Serial mutation of an antibody Fv against an RrF2 family transcriptional regulator from Bacteroidota

The target was an RrF2 family transcriptional regulator from Bacteroidota, possibly a single domain of it, and the binder was an antibody Fv, numbered sequentially along each chain.

Target sequence: MLFSKTCEYAIRACIYIAQQSGEDKKVAIKEIAKGIDSPEHFIAKILQNLSKKGFINSVKGPNGGFYMDKRTLKQPFPILCY

Starting binder, heavy and light chains: VH: QVQLQESGPGLVKPSETLSLTCTVSGGSVSDILYAWGWIRQPPGKGLEWIGSIYYRGKTNYNPSLKSRVTISVDTSKNQFSLKMNSMTAADTAVYYCARFAQWPLTSSGTIIAGIIDYWGQGTLVTVSS VL: QSALTQPPSVSGAPGQRVAISCTGSSANIGAGLPVHWYQQLPRTAPKLLIYGNSNRPSGVPDRFSGSQSGTSASLVITGLQPEDEADYFCQSYDSSLRAVVFGTGTKVTVL

Co-folded model of the target and the binder:
Amino acid sequence: MLFSKTCEYAIRACIYIAQQSGEDKKVAIKEIAKGIDSPEHFIAKILQNLSKKGFINSVKGPNGGFYMDKRTLKQPFPILCY
Amino acid sequence: QVQLQESGPGLVKPSETLSLTCTVSGGSVSDILYAWGWIRQPPGKGLEWIGSIYYRGKTNYNPSLKSRVTISVDTSKNQFSLKMNSMTAADTAVYYCARFAQWPLTSSGTIIAGIIDYWGQGTLVTVSS
Amino acid sequence: QSALTQPPSVSGAPGQRVAISCTGSSANIGAGLPVHWYQQLPRTAPKLLIYGNSNRPSGVPDRFSGSQSGTSASLVITGLQPEDEADYFCQSYDSSLRAVVFGTGTKVTVL
């Protein structure tokens, strides 16, 4: 096993969000949890930490959600686990 | 825990199509964390990436081979496959299936160099004229 | 043909240090794309040895270490042992070729 379970789900969340951001789509936490097959409460803590570290962005409100800006989308994968 | 096993013919006639299958155990081909791909090694030579398939059936192929290569996934059998058309003697090699831990690099969804954390045992494919 | 060049062979006595270079370009290692290393024992499939320039997966001894600087990377084996005799390949991504690229390979011989 190359990564911890927390790290694996962080990577899954980032891949999912990045794919939607490449299509100009923000994603809500329930959609992320369903898309990566994770309990919402588990992924919520991961998303908070990723946002605090600047790897993802969030917008509040009914049409809000999580996304990556174009600069973040260019960063290589190892940033999340180092 | 994860194991990859190549299956398919060891001998292919010139101009025919190579068809290989990789069976995955201890993991899921549907896992968004990973891409699944093929690498070949001509006898006594180096490694060449052929291509990979990842989330929702997206593929990325070596441009030098792209016109001849199709990679597909069968989630019901937990398998992925390689088809390579118009085989020649230069295509004689050991073919490995592999799992790539991947991270998208760009806003276009381009998959960057993955970490190959599991390899199949390899299967020799000989193209006999 | 290869975007990443390695010396064809290096050798050392048991207990010694050997280093394997992986020379790339601004289209791969120089663009900040990570380097991974694989060990291929005779007649076996390659096995992941180092990832993300310098990280060891579980089960890889700490006598194996990796580094990256500029357009090049290096794998160092200290305390060389007879079982380290193998082929070693670096791997990265090349943005110009739009391809996963492997180094030319290095045979390590233990004297």
């Amino acid at each position: 096993m190359l990564f911890s379970k927390t790290c694996e789900y962080a990577i899954r969340a980032c891949i999912y969000i990045a794919q939607q951001s490449g299509e100009d789509k923000k994603v809500a936490i329930k959609e992320i949890a369903k898309g990566i097959d994770s309990p919402e409460h588990f992924i919520a803590k991961i998303l908070q930490n990723l946002s605090k570290k600047g790897f993802i962005n969030s917008v509040k409100g009914p049409n809000g959600g999580f996304y990556m800006d174009k600069r973040t989308l260019k960063q290589p994968f190892p940033i999340l686990c180092y | 825990q994860v194991q990859l096993q190549e299956s398919g013919p060891g001998l292919v006639k010139p101009s025919e199509t190579l068809s290989l299958t990789c069976t995955v155990s201890g993991g899921s081909v549907s896992d968004i964390l990973y891409a699944w791909g093929w690498i070949r090694q001509p006898p006594g030579k180096g490694l060449e990436w052929i291509g990979s398939i990842y989330y929702r059936g997206k593929t990325n192929y070596n441009p030098s081979l792209k016109s001849r290569v199709t990679i597909s996934v069968d989630t019901s059998k937990n398998q992925f496959s390689l088809k390579m058309n118009s085989m020649t003697a230069a295509d004689t090699a050991v073919y490995y299936c592999a799992r790539f831990a991947q991270w998208p690099l760009t806003s276009s969804g381009t998959i960057i160099a993955g970490i190959i954390d599991y390899w199949g045992q390899g299967t020799l494919v000989t193209v006999s004229s | 043909q290869s975007a990443l060049t390695q010396p064809p062979s290096v050798s050392g006595a048991p207990g010694q240090r050997v280093a394997i270079s992986c020379t790339g370009s601004s289209a791969n290692i120089g663009a900040g794309l990570p380097v991974h290393w694989y060990q291929q024992l005779p007649r076996t499939a390659p096995k992941l040895l180092i990832y993300g320039n310098s990280n060891r997966p579980s089960g890889v001894p700490d006598r194996f270490s990796g580094s990256q600087s500029g357009t090049s990377a290096s794998l160092v084996i200290t305390g060389l042992q007879p079982e380290d005799e193998a082929d070693y390949f670096c791997q990265s991504y090349d943005s110009s070729l739009r391809a996963v690229v492997f180094g030319t390979g290095t045979k390590v011989t233990v004297l």

The structures and the effects on binding described here were all computed by predictive modeling, and none was measured.

The first round introduced heavy-chain p.Leu105Asp, in CDR-H3. In the starting design, Leu105 made only marginal contact with the target's Leu73, Lys74, Gln75 and Pro76. Modeling suggested that, upon this mutation, the binder gained affinity for the target, and the mutant became the parent. Asp105 had no steady target contact and the pose shifted, so the contacts do not explain the gain. An acidic side chain may simply suit this sparsely contacted position better than a greasy one.

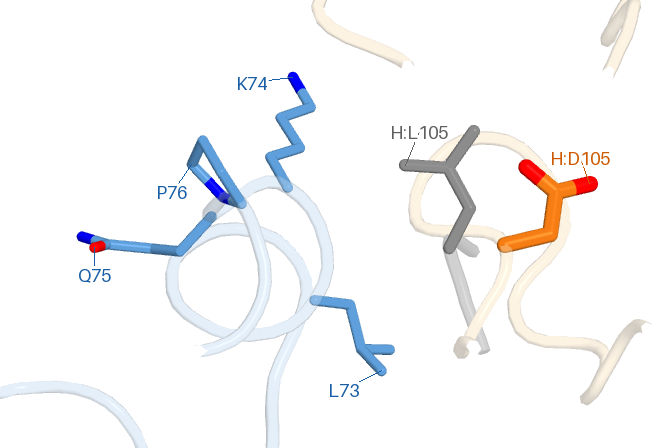
Heavy-chain p.Leu105Asp with target Leu73, Lys74, Gln75 and Pro76; the old side chain is gray, the new one orange and the target's residues blue. Only one of the repeated predictions is pictured each time, with dashes for its possible hydrogen bonds; the text goes by what most predictions agree on, which may be fewer bonds.

The next round tested heavy-chain p.Tyr34Lys, in CDR-H1, where Tyr34 lightly touched the target's Glu8. The mutant was predicted to bind far more loosely than the parent, which was kept. The model could not place the lysine variant reliably, so its contacts cannot be read. Lysine's charge could in principle have suited Glu8, so the loss of the aromatic ring was probably what mattered.

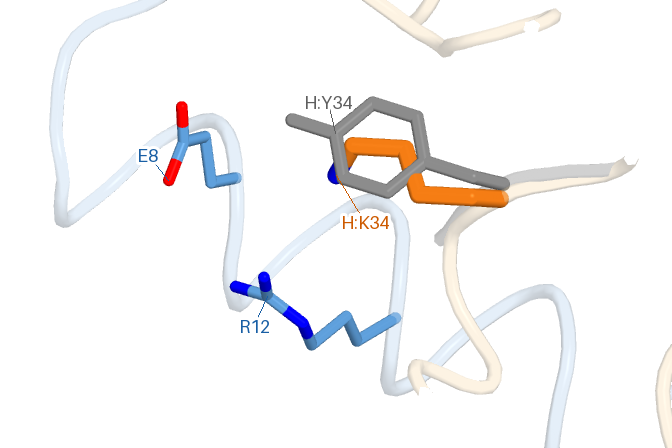
Heavy-chain p.Tyr34Lys, laid onto the earlier design's pose, with target Glu8 and Arg12.

Three mutations then came together: heavy-chain p.Ala113Leu and p.Ile115Leu, both in CDR-H3, and light-chain p.Pro34Tyr, in CDR-L1. Ala113 and Pro34 had no steady target contact, while Ile115 packed against the target's Leu2 and Phe3. When the three were put into the binder, its predicted affinity for the target rose, and the triple mutant became the parent. Tyr34 now packed on Pro78, Leu115 kept only Leu2, and Leu113 still touched nothing steadily. Heavy-chain Trp103 gained Cys14 and Pro104 gained Met68, while heavy-chain Asp117 lost its packing on Leu2 and light-chain Tyr51 its hydrogen bond to the Leu2 backbone. The new aromatic contact may have helped, but the round could not separate the three contributions.

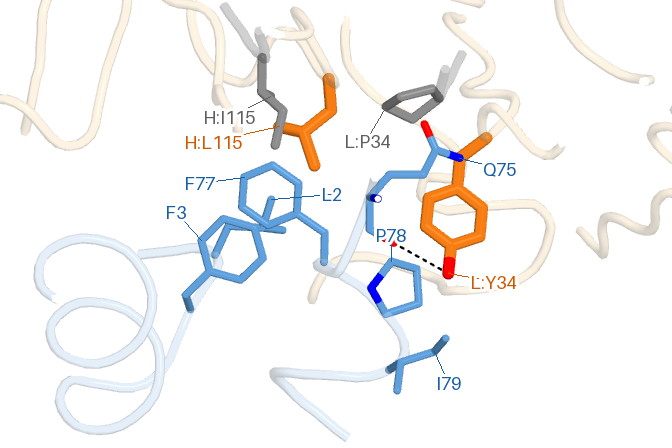
Light-chain p.Pro34Tyr and heavy-chain p.Ile115Leu with target Leu2, Phe3, Gln75, Phe77, Pro78 and Ile79.

Heavy-chain p.Leu33Trp followed, in CDR-H1. Leu33 packed against the target's Glu8, Ile11 and Arg12. Per the run, the mutation appeared to compromise binding severely, and the parent stayed in place. Trp33 kept Arg12 but exchanged Glu8 and Ile11 for Ile15, Tyr16 and Ile36. Heavy-chain Ile32 lost Ile15, and light-chain Asn55 lost Tyr82. Tryptophan was probably too large for the space leucine had filled.

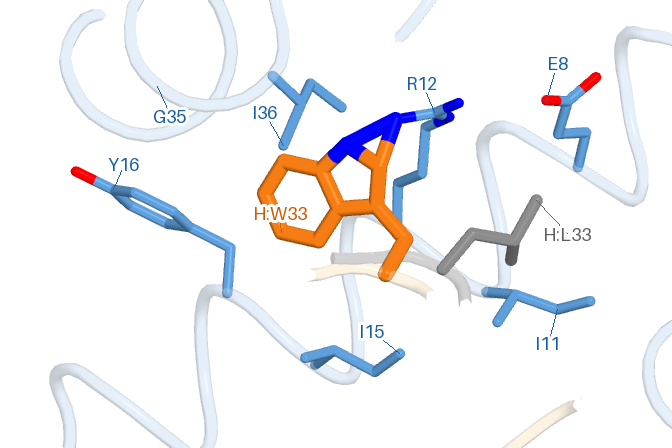
Heavy-chain p.Leu33Trp with target Glu8, Ile11, Arg12, Ile15, Tyr16, Gly35 and Ile36.

In the fifth round, heavy-chain p.Ala101Phe altered CDR-H3, where the small Ala101 packed on the target's Phe77. Modeling suggested that, upon this mutation, the binder gained affinity for the target, and the mutant became the parent. Phe101 held Phe77 and added Phe3. Heavy-chain Trp103 gained Pro78, Leu115 gained Phe3, and light-chain Tyr34 exchanged Pro78 for Tyr82. A larger aromatic side chain plausibly covered more of this hydrophobic surface.

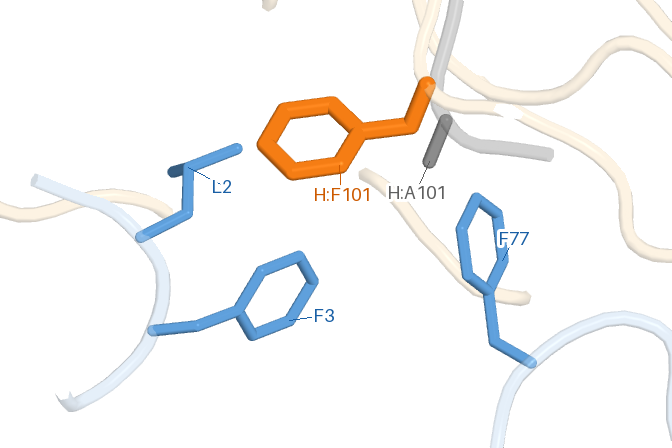
Heavy-chain p.Ala101Phe with target Leu2, Phe3 and Phe77.

Heavy-chain p.Tyr55Leu came next, in CDR-H2, where Tyr55 packed on the target's Gln19. The mutant was predicted to bind about as well as the parent, which was retained. Leu55 also packed on Gln19, so the aromatic ring was apparently not essential there. Elsewhere, light-chain Tyr34 exchanged Phe77 and Tyr82 for Pro78, and heavy-chain Trp103 lost Pro78.

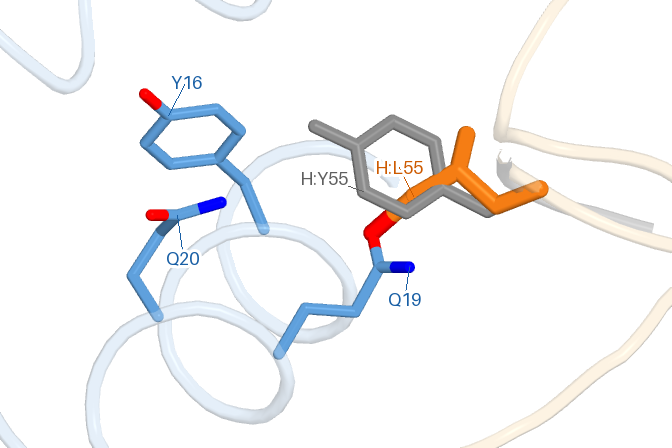
Heavy-chain p.Tyr55Leu with target Tyr16, Gln19 and Gln20.

Heavy-chain p.Asp117Trp was tried at the end of CDR-H3, where Asp117 only grazed the target's Leu2. When tryptophan was put into the binder, its predicted affinity for the target fell, and the parent was kept. Trp117 packed on Met1 and Leu2, but the pose shifted: heavy-chain Trp103 lost Phe55 and Phe77 while gaining Ile15, Met68 and a hydrogen bond to the Leu73 backbone, and Gln102 lost Ile15. Losing the acidic group may have cost more than the added packing returned.

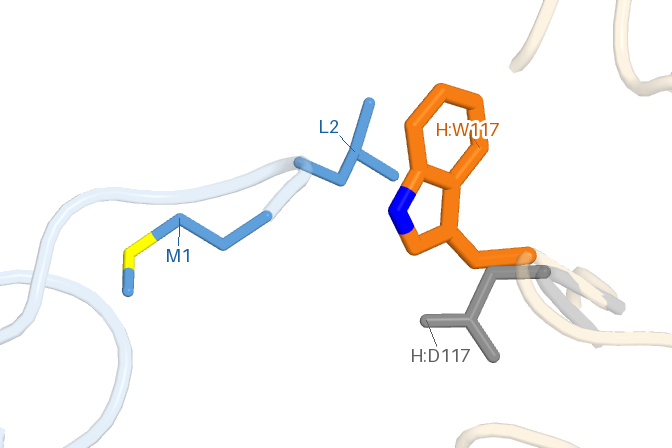
Heavy-chain p.Asp117Trp with target Met1 and Leu2.

Position 33 was revisited with heavy-chain p.Leu33Phe, the parent's leucine still packing on the target's Glu8, Ile11 and Arg12. Per the run, the mutation appeared to compromise binding, and the parent stood. Phe33 touched the same three residues, but heavy-chain Ile32 exchanged Arg12 for Gln19, Trp103 lost Pro78 and Leu115 lost Phe3. Phe101 gained Leu2, and light-chain Tyr34 gained a hydrogen bond to the Gln75 backbone. The greater bulk of phenylalanine probably disturbed its neighbors.

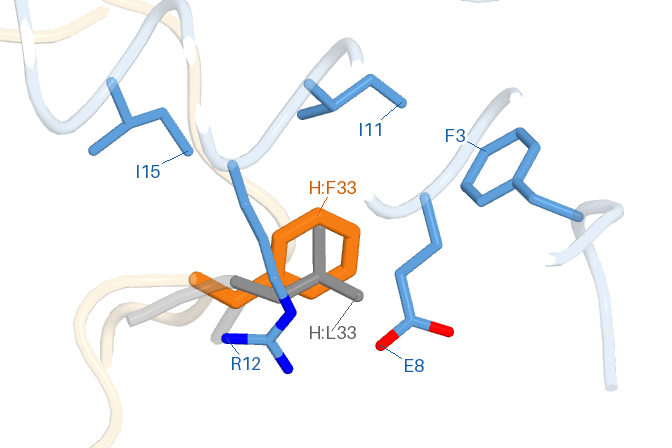
Heavy-chain p.Leu33Phe with target Phe3, Glu8, Ile11, Arg12 and Ile15.

Heavy-chain p.Asp117Ile again replaced the aspartate that grazed the target's Leu2. Modeling suggested that, upon this mutation, the binder lost affinity for the target, and the parent was unchanged. Ile117 packed properly on Leu2, yet light-chain Leu48 lost that residue, heavy-chain Trp103 lost Pro78, and light-chain Tyr34 exchanged Tyr82 for Pro78. As with tryptophan, the missing negative charge is a plausible cause.

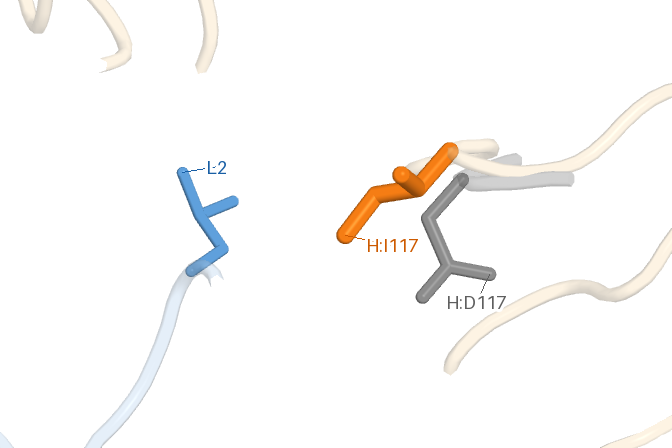
Heavy-chain p.Asp117Ile with target Leu2.

Light-chain p.Gly32Ile changed CDR-L1, where Gly32 made slight contact with the target's Pro76. The mutant was predicted to be on par with the parent, which was retained. Ile32 packed firmly on Pro76, while the neighboring Tyr34 exchanged Tyr82 for Pro78. The extra hydrophobic contact may have been offset by that rearrangement.

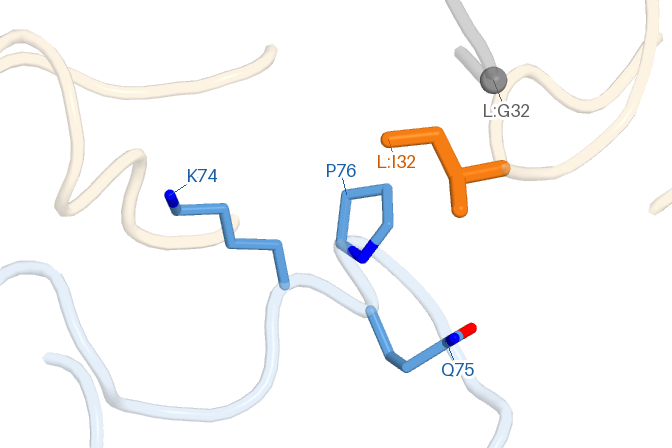
Light-chain p.Gly32Ile with target Lys74, Gln75 and Pro76.

Heavy-chain p.Lys58His altered CDR-H2, where Lys58 lightly touched the target's Gln19. When histidine was put into the binder, its predicted affinity for the target fell, and the parent was kept. His58 had no steady contact. Heavy-chain Tyr54 gained a hydrogen bond to Gln19 and Trp103 gained Ile15, but Tyr55 lost Gln19, Ile32 lost Tyr16 and Gln102 lost Ile15. Histidine's shorter reach may have contributed.

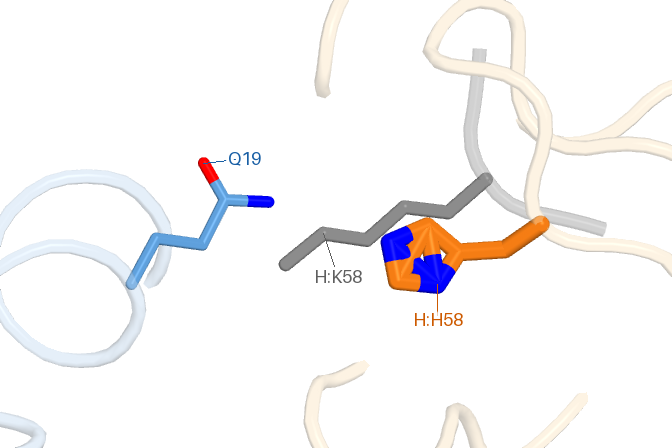
Heavy-chain p.Lys58His with target Gln19.

Heavy-chain p.Leu115Ile restored the starting residue at a position where leucine packed on the target's Leu2 and Phe3. Per the run, the mutation appeared to be neutral, and the parent stayed. Ile115 kept both contacts, as expected of a side chain of similar size and greasiness. Tyr55 gained Ile15 and Phe101 gained Leu2, whereas Trp103 lost Pro78, light-chain Tyr51 lost Tyr82, and light-chain Tyr34 exchanged Tyr82 for Pro78.

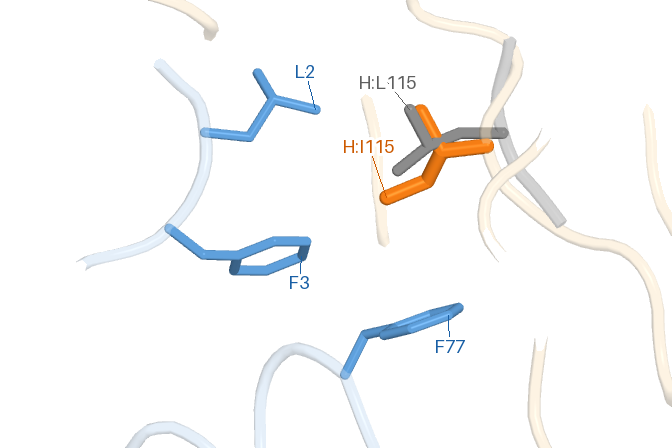
Heavy-chain p.Leu115Ile with target Leu2, Phe3 and Phe77.

Heavy-chain p.Asp117Thr put a small polar residue where aspartate grazed the target's Leu2. Modeling suggested that, upon this mutation, the binder lost affinity for the target, and the parent was kept. Thr117 touched Leu2 just as lightly, and the only listed change was light-chain Tyr34 losing Tyr82. Loss of the negative charge remains the simplest explanation, though the contacts do not prove it.

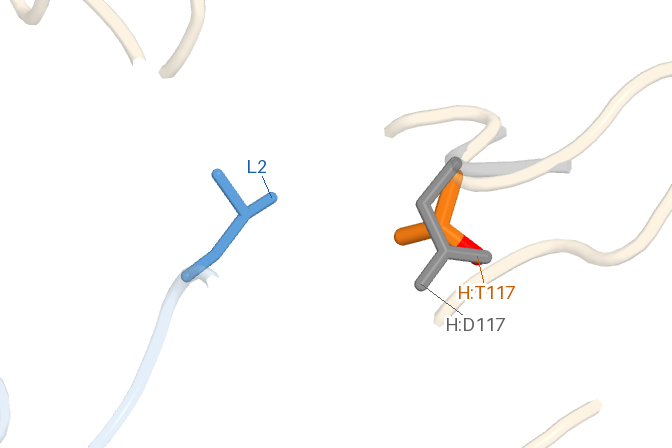
Heavy-chain p.Asp117Thr with target Leu2.

Heavy-chain p.Trp103Tyr changed the CDR-H3 residue that packed on the target's Ile11, Cys14, Phe55, Pro76, Phe77 and Pro78 and hydrogen-bonded to the Gln75 backbone. The mutant was predicted to bind more loosely than the parent, which was retained. Tyr103 kept only Ile11 and Phe77. Heavy-chain Thr106 gained a hydrogen bond to the Leu73 backbone, but Phe101 lost Phe77 and light-chain Tyr34 lost Tyr82. The smaller ring probably could not span the same surface.

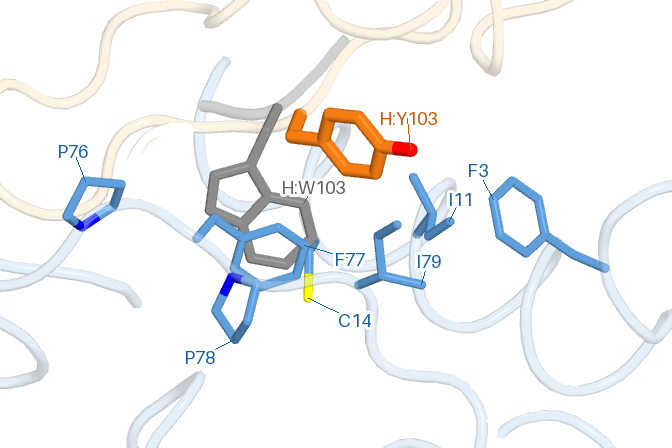
Heavy-chain p.Trp103Tyr with target Phe3, Ile11, Cys14, Pro76, Phe77, Pro78 and Ile79.

The fifteenth round combined light-chain p.Tyr34Thr, p.Tyr51Trp and p.Asn55Tyr. Tyr34 packed on the target's Pro76, Phe77 and Tyr82, Tyr51 on Leu2, Phe3 and Tyr82, and Asn55 only brushed Tyr82. When all three were put into the binder, its predicted affinity for the target held, and the parent was not replaced. Thr34 barely met Gln75, whereas Trp51 packed on Phe3, Phe77, Pro78 and Tyr82, and Tyr55 on Pro78. Heavy-chain Trp103 lost Pro78 and Leu115 lost Phe3. The new aromatic contacts may have compensated for the lost tyrosine, but the effects were not separated.

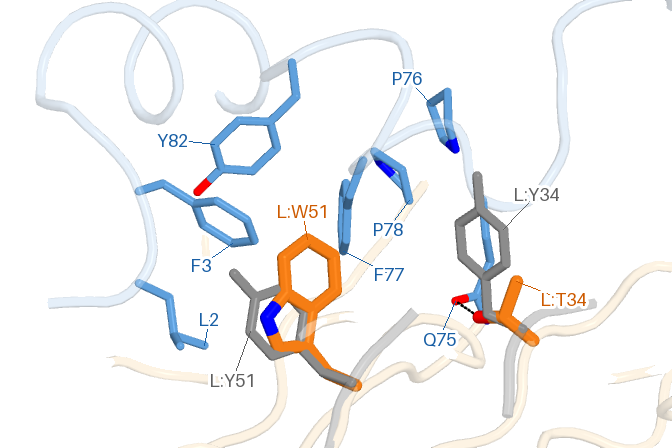
Light-chain p.Tyr51Trp and p.Tyr34Thr with target Leu2, Phe3, Gln75, Pro76, Phe77, Pro78 and Tyr82.

The best design overall was the parent established by heavy-chain p.Ala101Phe, which also carried heavy-chain p.Leu105Asp, p.Ala113Leu and p.Ile115Leu and light-chain p.Pro34Tyr. It was predicted to bind far better than the starting design.

Final binder, heavy and light chains: VH: QVQLQESGPGLVKPSETLSLTCTVSGGSVSDILYAWGWIRQPPGKGLEWIGSIYYRGKTNYNPSLKSRVTISVDTSKNQFSLKMNSMTAADTAVYYCARFFQWPDTSSGTIILGLIDYWGQGTLVTVSS VL: QSALTQPPSVSGAPGQRVAISCTGSSANIGAGLYVHWYQQLPRTAPKLLIYGNSNRPSGVPDRFSGSQSGTSASLVITGLQPEDEADYFCQSYDSSLRAVVFGTGTKVTVL

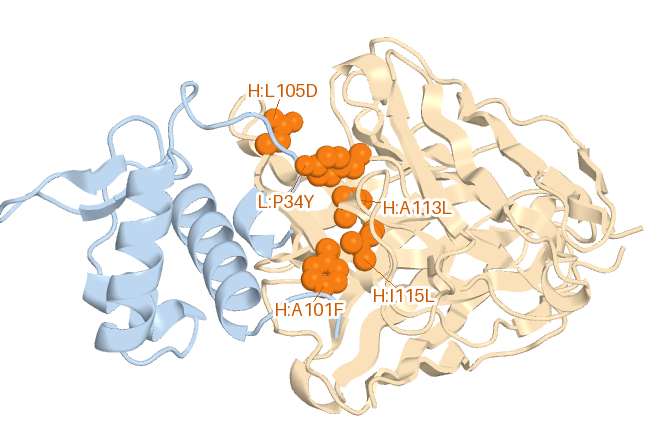
The whole final complex, with the target pale blue, the binder pale orange and the side chains that differ from the start shown as orange spheres.

The predictions favored a binder that covers the target's hydrophobic surface around Phe3, Phe77 and Pro78 with large aromatic side chains. Heavy-chain position 103 carried much of this contact and favored tryptophan over tyrosine, while position 101 favored phenylalanine over alanine. Position 33 favored leucine; both larger aromatics were predicted to weaken binding. Position 117 favored aspartate over tryptophan, isoleucine or threonine, even though it scarcely touched the target. Tyr34 and Lys58 of the heavy chain were also best left alone in the single replacements tried. More latitude appeared at heavy-chain position 55, where tyrosine and leucine were equivalent, at 115, where leucine and isoleucine were, and at light-chain position 32, which accepted isoleucine without benefit. Aspartate at heavy-chain position 105 was favored for reasons the contacts leave open. Light-chain Tyr34 arrived and was replaced only alongside other mutations, so its own value remains uncertain. The main things to avoid were bulk at position 33, loss of the acid at position 117, and the assumption that more contact at one residue means tighter predicted binding.